The target was a SnoaL-like domain-containing protein from Actinomycetes, possibly a single domain of it: MPDATAAAVHEHVRAFNARDLDALMRGFTEDAVWITGTTTVRGHAALTELFAGAMAELLPTLTVQSLLAGTDRAACQLVETLTVAGEQRICSIAGFYELRDGRIASAKIYREGSADV

The starting design was a 64-residue minibinder: SIIDVFLDIVRSYVPLTKRQWRKLKKVLKPYEGKSGIKIMKAIKKFLYKVRVLGEDLDSDDDDN

Folding the sequences together gives this model.
């Protein structure tokens, strides 16, 4: 259901911005993978540590710029703003999501300015 | 590793020299397997030293 797929991506962004780690992790399947470049982070334990760190310290905020949702896949254009050493910085992100049972089973993340695939 | 994900994030936001990247990676090596919060705190400390204090961080090793 495209509406449910879009809702899952929006909920991911909401929970991240709220720093609500429990809500964020409920949006992933138990075996979910997060892929950036040549690295993969797999499973709830590792993803919990990833997002605990990612949400801490640098004041990140995600904004959805564009979202295309199919039945169980979505492509999302995001802007991330964070604070580095007292400076606010902005990065464009493209995310490609696969859902299973209304939860994110995989996410492939591309960050502008990275050479990784 | 989650360290590699965090380094990709930093690369997108902060222009570091090759020497500074090498030093950051050295700083983070003992943190493999540590909590994501501890890793990110170490990154924040490093970025503060480089970007706010203007430190070259030469004291970690000798660069020629």
């Amino acid at each position: 259901m495209p509406d449910a797929t879009a809702a899952a991506v929006h909920e991911h962004v909401r929970a991240f911005n709220a720093r609500d780690l429990d809500a964020l992790m409920r949006g992933f399947t138990e075996d979910a993978v997060w892929i950036t470049g040549t690295t993969t982070v797999r499973g709830h334990a590792a993803l919990t540590e990833l997002f605990a760190g990612a949400m801490a310290e640098l004041l990140p905020t995600l904004t959805v710029q564009s979202l295309l949702a199919g039945t169980d896949r979505a492509a999302c254009q995001l802007v991330e703003t964070l604070t580095v050493a007292g400076e606010q910085r902005i990065c464009s992100i493209a995310g490609f999501y696969e859902l299973r049972d209304g939860r994110i089973a995989s996410a492939k993340i591309y960050r502008e300015g990275s050479a990784d695939v | 590793s989650i360290i590699d994900v965090f380094l990709d994030i930093v690369r997108s936001y902060v222009p570091l020299t090759k020497r500074q990247w090498r030093k950051l990676k050295k700083v983070l090596k003992p943190y493999e397997g540590k909590s994501g919060i501890k890793i990110m705190k170490a990154i924040k400390k490093f970025l503060y030293k480089v970007r706010v204090l203007g430190e070259d961080l030469d004291s970690d090793d000798d660069d020629n």

The site combined a target helix bearing A46, E49, L50, G53 and E57, strands bearing T36, T39, E80, L82, V84, R89 and R111, and nearby loops. In the starting design, binder helix 1 lay across the target's helix and strands, with its Y13 hydrogen-bonded to target E80. Binder helix 3 ran from target E49 past E57 to A85. All structures and binding outcomes described here were computed, not measured.

## Variant 1: M40K

The starting design served as the first lead. Its M40, in helix 3, rested against target G53, E57 and L58 and was changed to lysine. Predicted affinity fell sharply, and the binder could no longer be placed reliably. Although lysine might have paired with target E57, it probably put a charge where a nonpolar chain was needed to cover glycine and leucine.

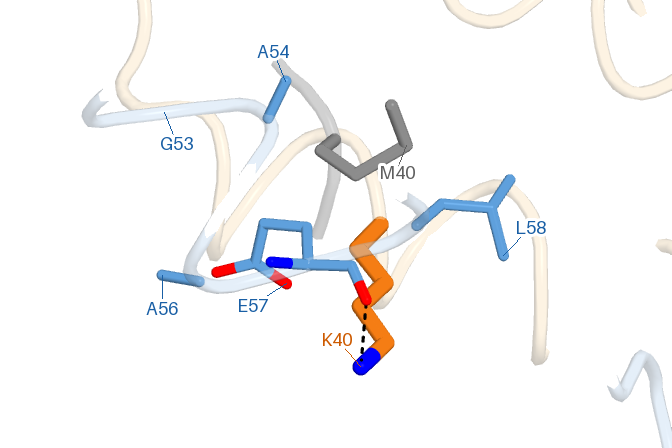
M40K is shown with the old side chain in gray, the new one in orange, and target residues including G53, E57 and L58 in blue. Each close-up shows one of several predicted models, with close polar atoms joined by dashes; the text counts only contacts that most of the models share.

## Variant 2: D4T

Threonine replaced binder D4, a helix 1 residue lying against target T39. Predicted binding was essentially unchanged, and aspartate was retained. Threonine kept the T39 contact, suggesting that it did not depend on a negative charge.

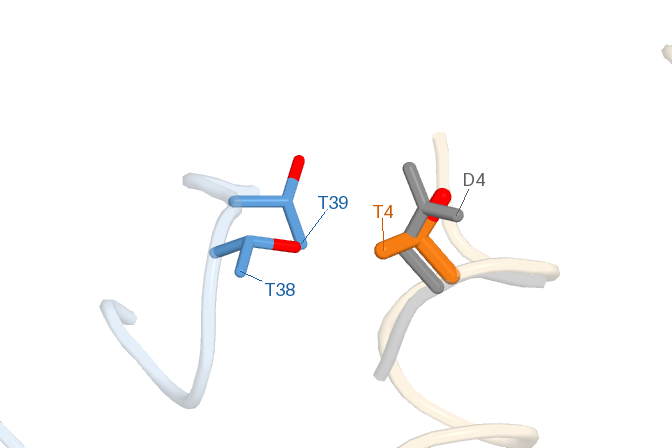
D4T is shown beside target T38 and T39.

## Variant 3: V5A

Binder V5, in helix 1, contacted target T36 and L50 and was shortened to alanine. Predicted affinity increased, and this variant became the current lead.

Alanine sat against target T39 instead. Binder D8 switched its hydrogen bond from target T36 to T39, binder I2 traded target L50 for A46, and binder S12 gained contact with target R111. These scattered changes suggested that helix 1 had settled differently against the strands, so the benefit may have come largely through neighboring residues.

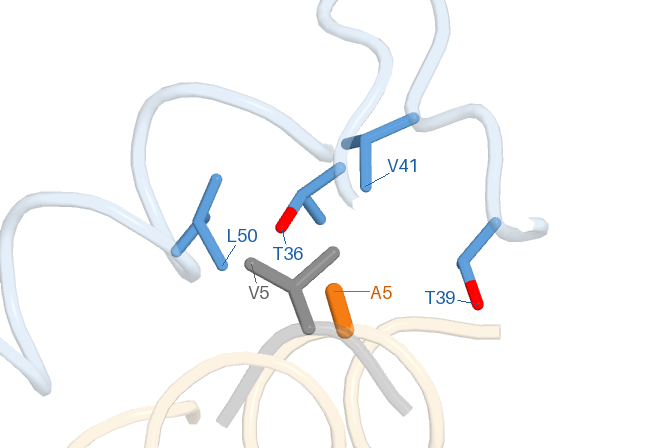
V5A is shown among target T36, T39, V41 and L50.

## Variant 4: S12H

Near the end of helix 1, binder S12 lay against target R111. With histidine there, the design was far less likely to bind, by the model. No dependable bound arrangement emerged, plausibly because the ring needed more room than the serine site offered.

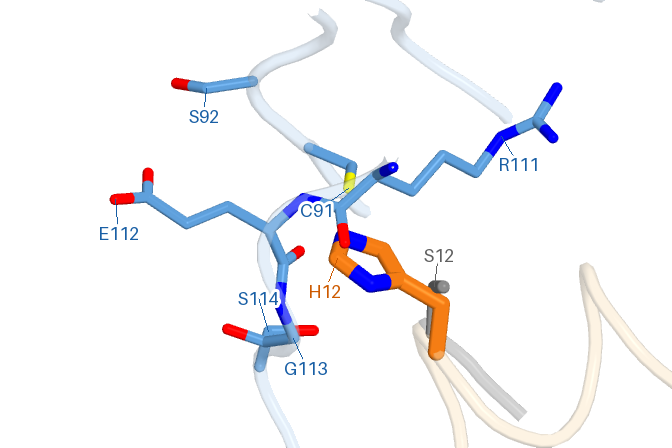
S12H is overlaid on the earlier design's pose, near target C91, R111, E112 and G113.

## Variant 5: I37L

Binder I37, in helix 3, covered target A52 and A56 and was exchanged for leucine. Predicted affinity decreased. Leucine only grazed target G53, A56 and E57. The two side chains are alike in size and hydrophobicity, so the position of the branch probably determined how well each fitted over the two alanines.

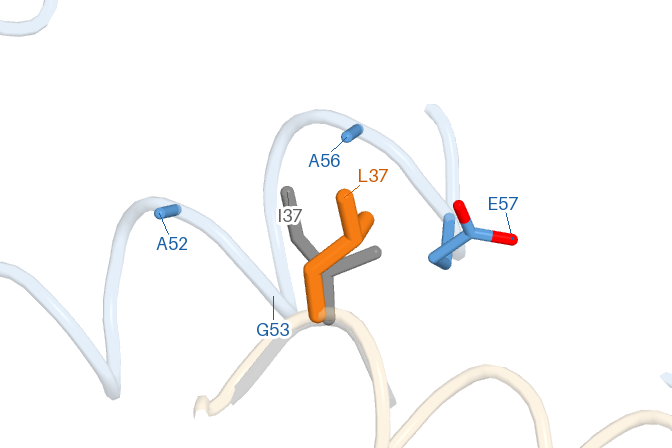
I37L is shown against target A52, G53, A56 and E57.

## Variant 6: S12Q

Binder S12, the neighbor of target R111, was next changed to glutamine. Predicted binding was greatly reduced, leaving the geometry of the complex uncertain. A flexible polar chain had fared as poorly as the histidine ring, which pointed to size as the shared problem.

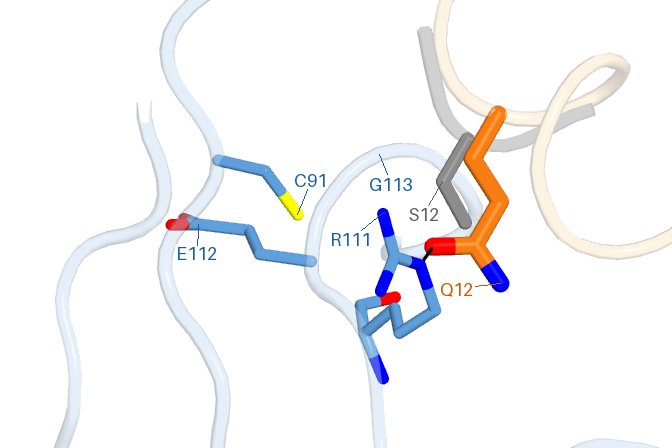
S12Q is shown near target C91, R111, E112 and G113.

## Variant 7: I9A

Alanine replaced binder I9, which leaned on target R111 from helix 1. Predicted affinity fell steeply, and the model found no convincing placement. Arginine offers a hydrocarbon stem as well as a charged tip, and trimming the isoleucine probably left a gap against this surface.

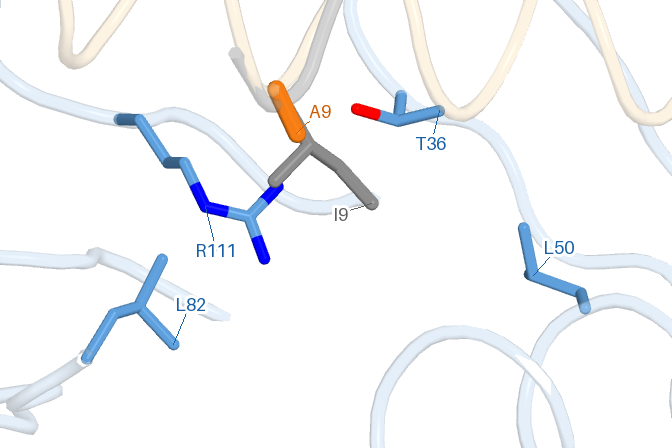
I9A is overlaid on the earlier design's pose, with target T36, L50, L82 and R111.

## Variant 8: A5T

The current lead's A5, touching target T39, was mutated to threonine. Predicted affinity held about level, so alanine stayed. Threonine reached target L50, binder D8 returned its hydrogen bond to target T36, and binder L16 gained a backbone hydrogen bond to target V117.

Because threonine is close to valine in size and shape, smallness alone could not explain the earlier gain from alanine. A less hydrophobic residue may have suited the neighboring target threonines.

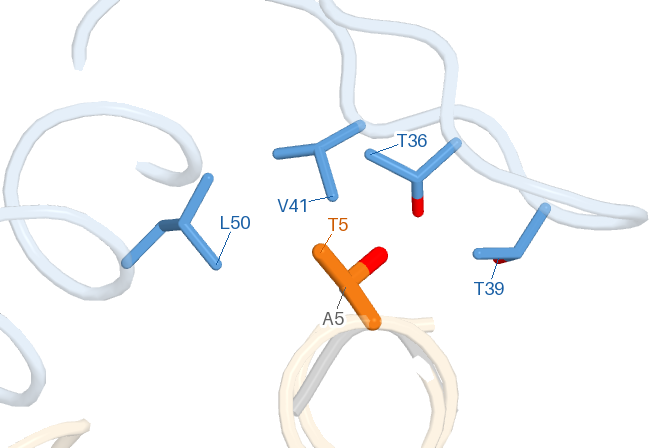
A5T is shown among target T36, T39, V41 and L50.

## Variant 9: K41H

Binder K41, in helix 3, lay alongside target E57 and was changed to histidine. A large decrease in predicted affinity followed, with no well-defined complex. Histidine is shorter and mostly uncharged at neutral pH, so it probably could not match lysine's attraction to the glutamate.

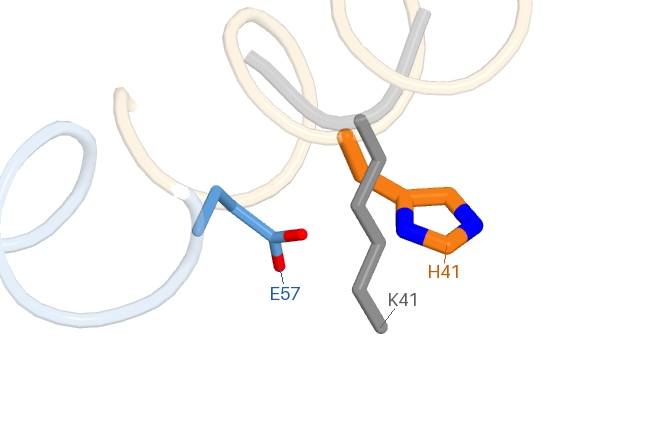
K41H is shown beside target E57.

## Variant 10: S35Y

Tyrosine replaced binder S35, a loop residue just before helix 3 that brushed target E49. The model rated this variant much less likely to bind and could not position it with confidence. The faint original contact did little to explain this, although the ring may have crowded the target helix or disturbed the binder's loop.

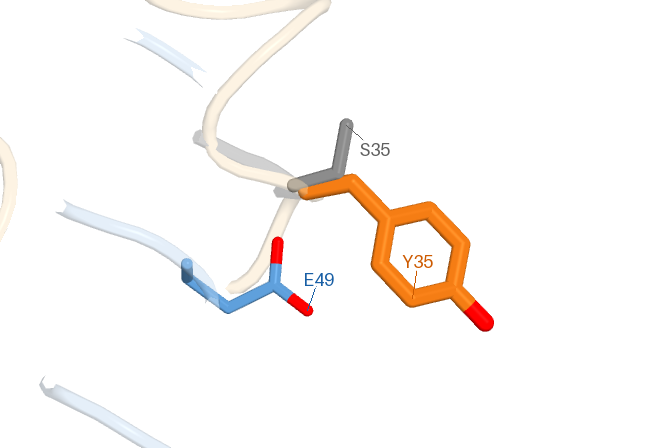
S35Y is shown beside target E49.

## Variant 11: K41N

Binder K41, which contacted target E57, was this time mutated to asparagine. Predicted binding was reduced, though less than with histidine. Asparagine scarcely reached E57, and binder I37 lost contact with target A56. Both replacements were consistent with a preference for a long, positively charged side chain.

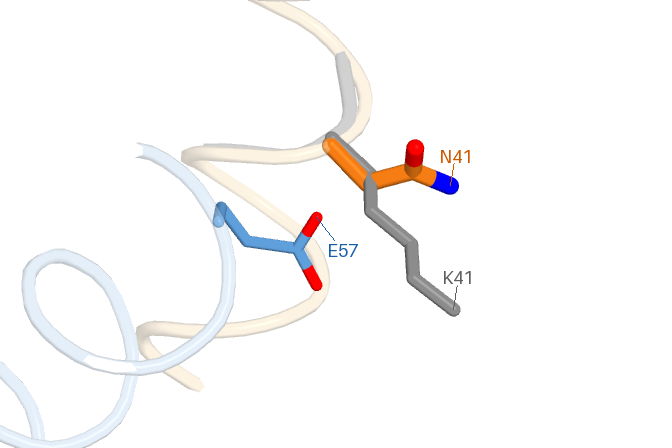
K41N is shown next to target E57.

## Variant 12: V10L

Binder V10, in helix 1, had no consistent contact with the target and was lengthened to leucine. Predicted affinity rose substantially, and the variant, carrying both V5A and V10L, became the current lead.

Leucine lightly touched target L58, L82 and V84. Binder D8 also gained hydrogen bonds to the backbone of target T38 and T39, and binder I9 reached target T36. The leucine's own contacts seemed too light to explain the whole gain, but extending toward this hydrophobic patch may have seated the entire helix better.

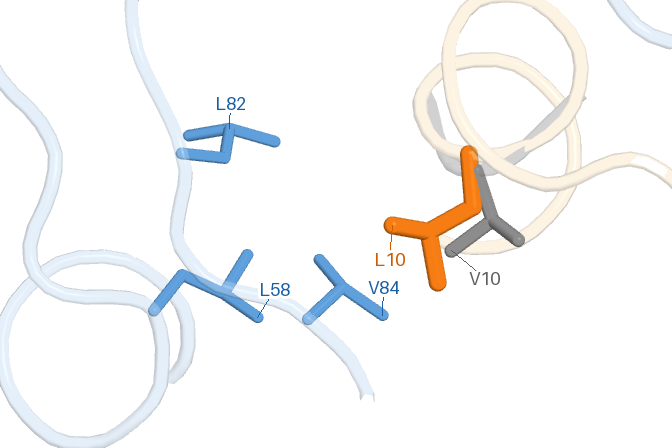
V10L is shown with target L58, L82 and V84.

## Variant 13: R51H

Binder R51, in helix 3, rested on target A85, close to the like charge of target R89. When it was changed to histidine, predicted affinity fell. Histidine made no lasting target contact. Binder R11 also lost its backbone hydrogen bond to target A115 and its salt bridge to target D116, while binder S12 lost its hydrogen bond to target G113. Arginine's reach apparently mattered more than any relief from repulsion.

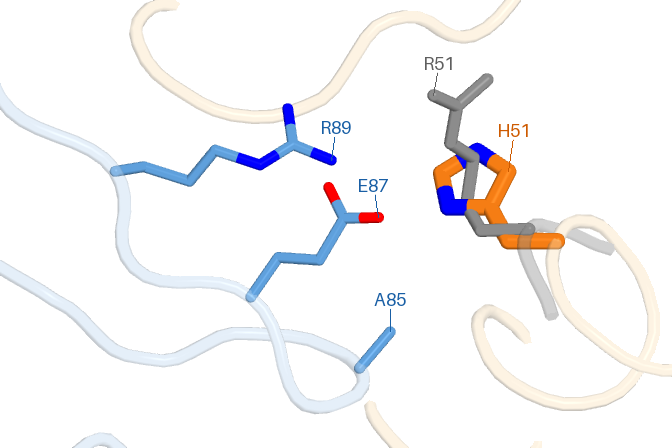
R51H is shown near target A85, E87 and R89.

## Variant 14: L16Y

Binder L16, in the loop after helix 1, shared a backbone hydrogen bond with target V117 and was replaced by tyrosine. Predicted binding was strongly reduced. That bond disappeared, as did those to target A115 and G113, and binder P15 came away from target R89. Tyrosine has the same backbone groups as leucine, so its ring probably acted by shifting the binder's loop.

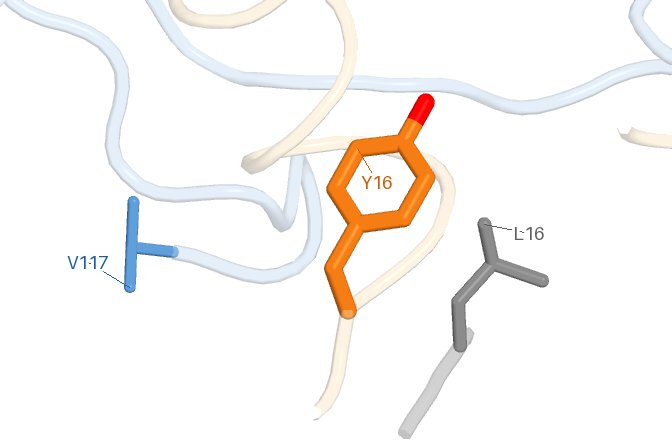
L16Y is shown with target V117.

## Variant 15: I2F

Phenylalanine replaced binder I2, which nestled against target A46, E49 and L50 at the start of helix 1. Predicted affinity decreased greatly, and no trustworthy binding mode remained. Both residues are hydrophobic, so the larger, rigid ring was probably a poor match in shape.

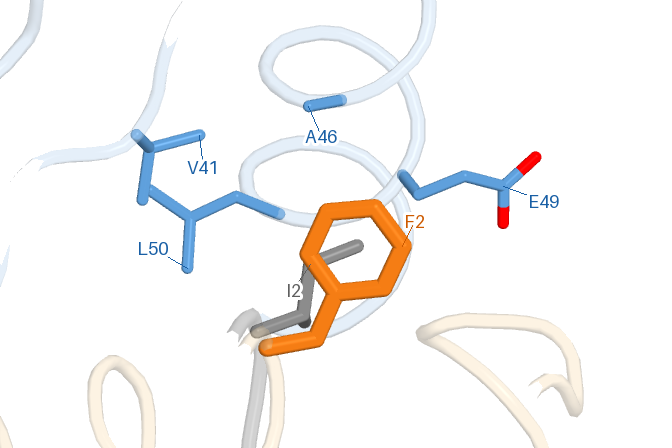
I2F is shown among target V41, A46, E49 and L50.

## Variant 16: L47D

Binder L47, in helix 3, skimmed target V84 and A85 and was mutated to aspartate. By the model, binding became far less likely. Aspartate kept the same light contacts, but the hydrogen bonds to target A115 and G113 were lost, along with the contact between binder P15 and target R89. A charge in these nonpolar surroundings may have unsettled the binder's fold or its seating.

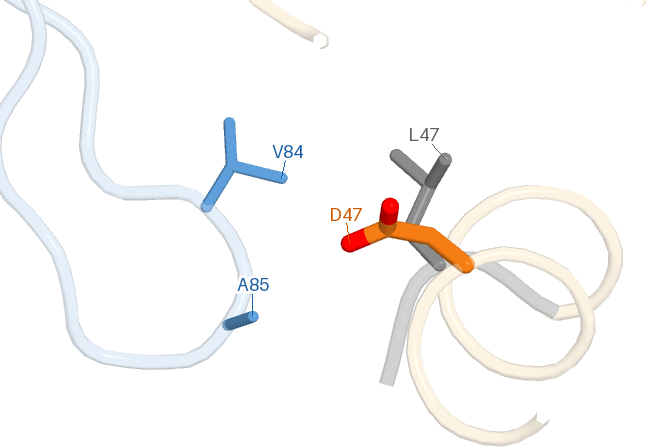
L47D is shown beside target V84 and A85.

## Variant 17: G36Y

At the start of helix 3, binder G36 hydrogen-bonded through its backbone to target E49. With tyrosine in its place, predicted affinity fell markedly, and the binder's position became uncertain. Glycine probably allowed a close approach between the helices that a bulky ring blocked.

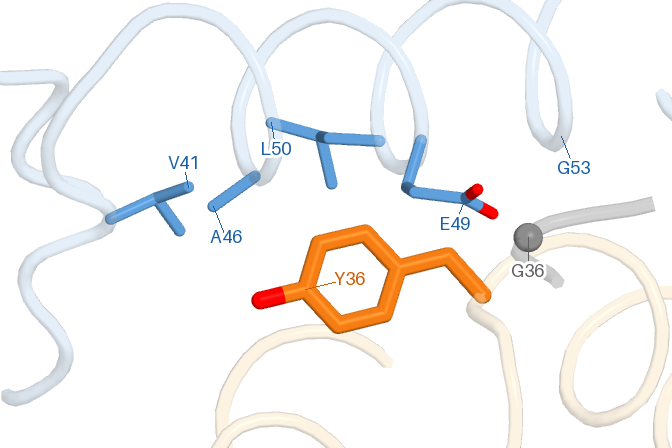
G36Y is shown near target A46, E49, L50 and G53.

## The final design and what the target favors

The best design was variant 12, which carried V5A and V10L and had much higher predicted affinity than the start: SIIDAFLDILRSYVPLTKRQWRKLKKVLKPYEGKSGIKIMKAIKKFLYKVRVLGEDLDSDDDDN

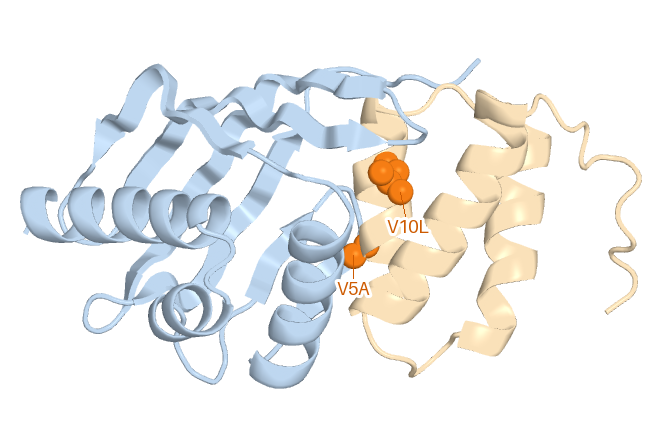
The final complex is shown with the target in pale blue, the binder in pale orange, and the side chains from V5A and V10L as orange spheres.

Along binder helix 1, the predictions favored nonpolar side chains of particular sizes: isoleucine at position 2 against the target helix, isoleucine at 9 against target T36 and R111, and leucine at 10 toward target L58, L82 and V84. Position 5 suited alanine or threonine, position 4 accepted aspartate or threonine, and position 12 favored the small serine.

Polar contacts flanked this packing. Binder D8 bonded to target T38 and T39, binder Y13 to target E80 and R89, and binder R11, S12 and L16 to the target loop from G113 to V117. Binder D8, R11 and Y13 were never varied, so their importance was inferred from modelled contacts alone.

In and just before binder helix 3, the predictions favored small residues at 35 and 36, isoleucine at 37, methionine at 40, leucine at 47 and arginine at 51. They also favored lysine at 41, which joined binder K44 in pairing with target E57.

The binder changes to avoid, by the model, were added bulk at positions 2, 12, 16, 35 and 36, charge at 40 and 47, altered branching at 37, and shorter side chains at 9, 41 and 51.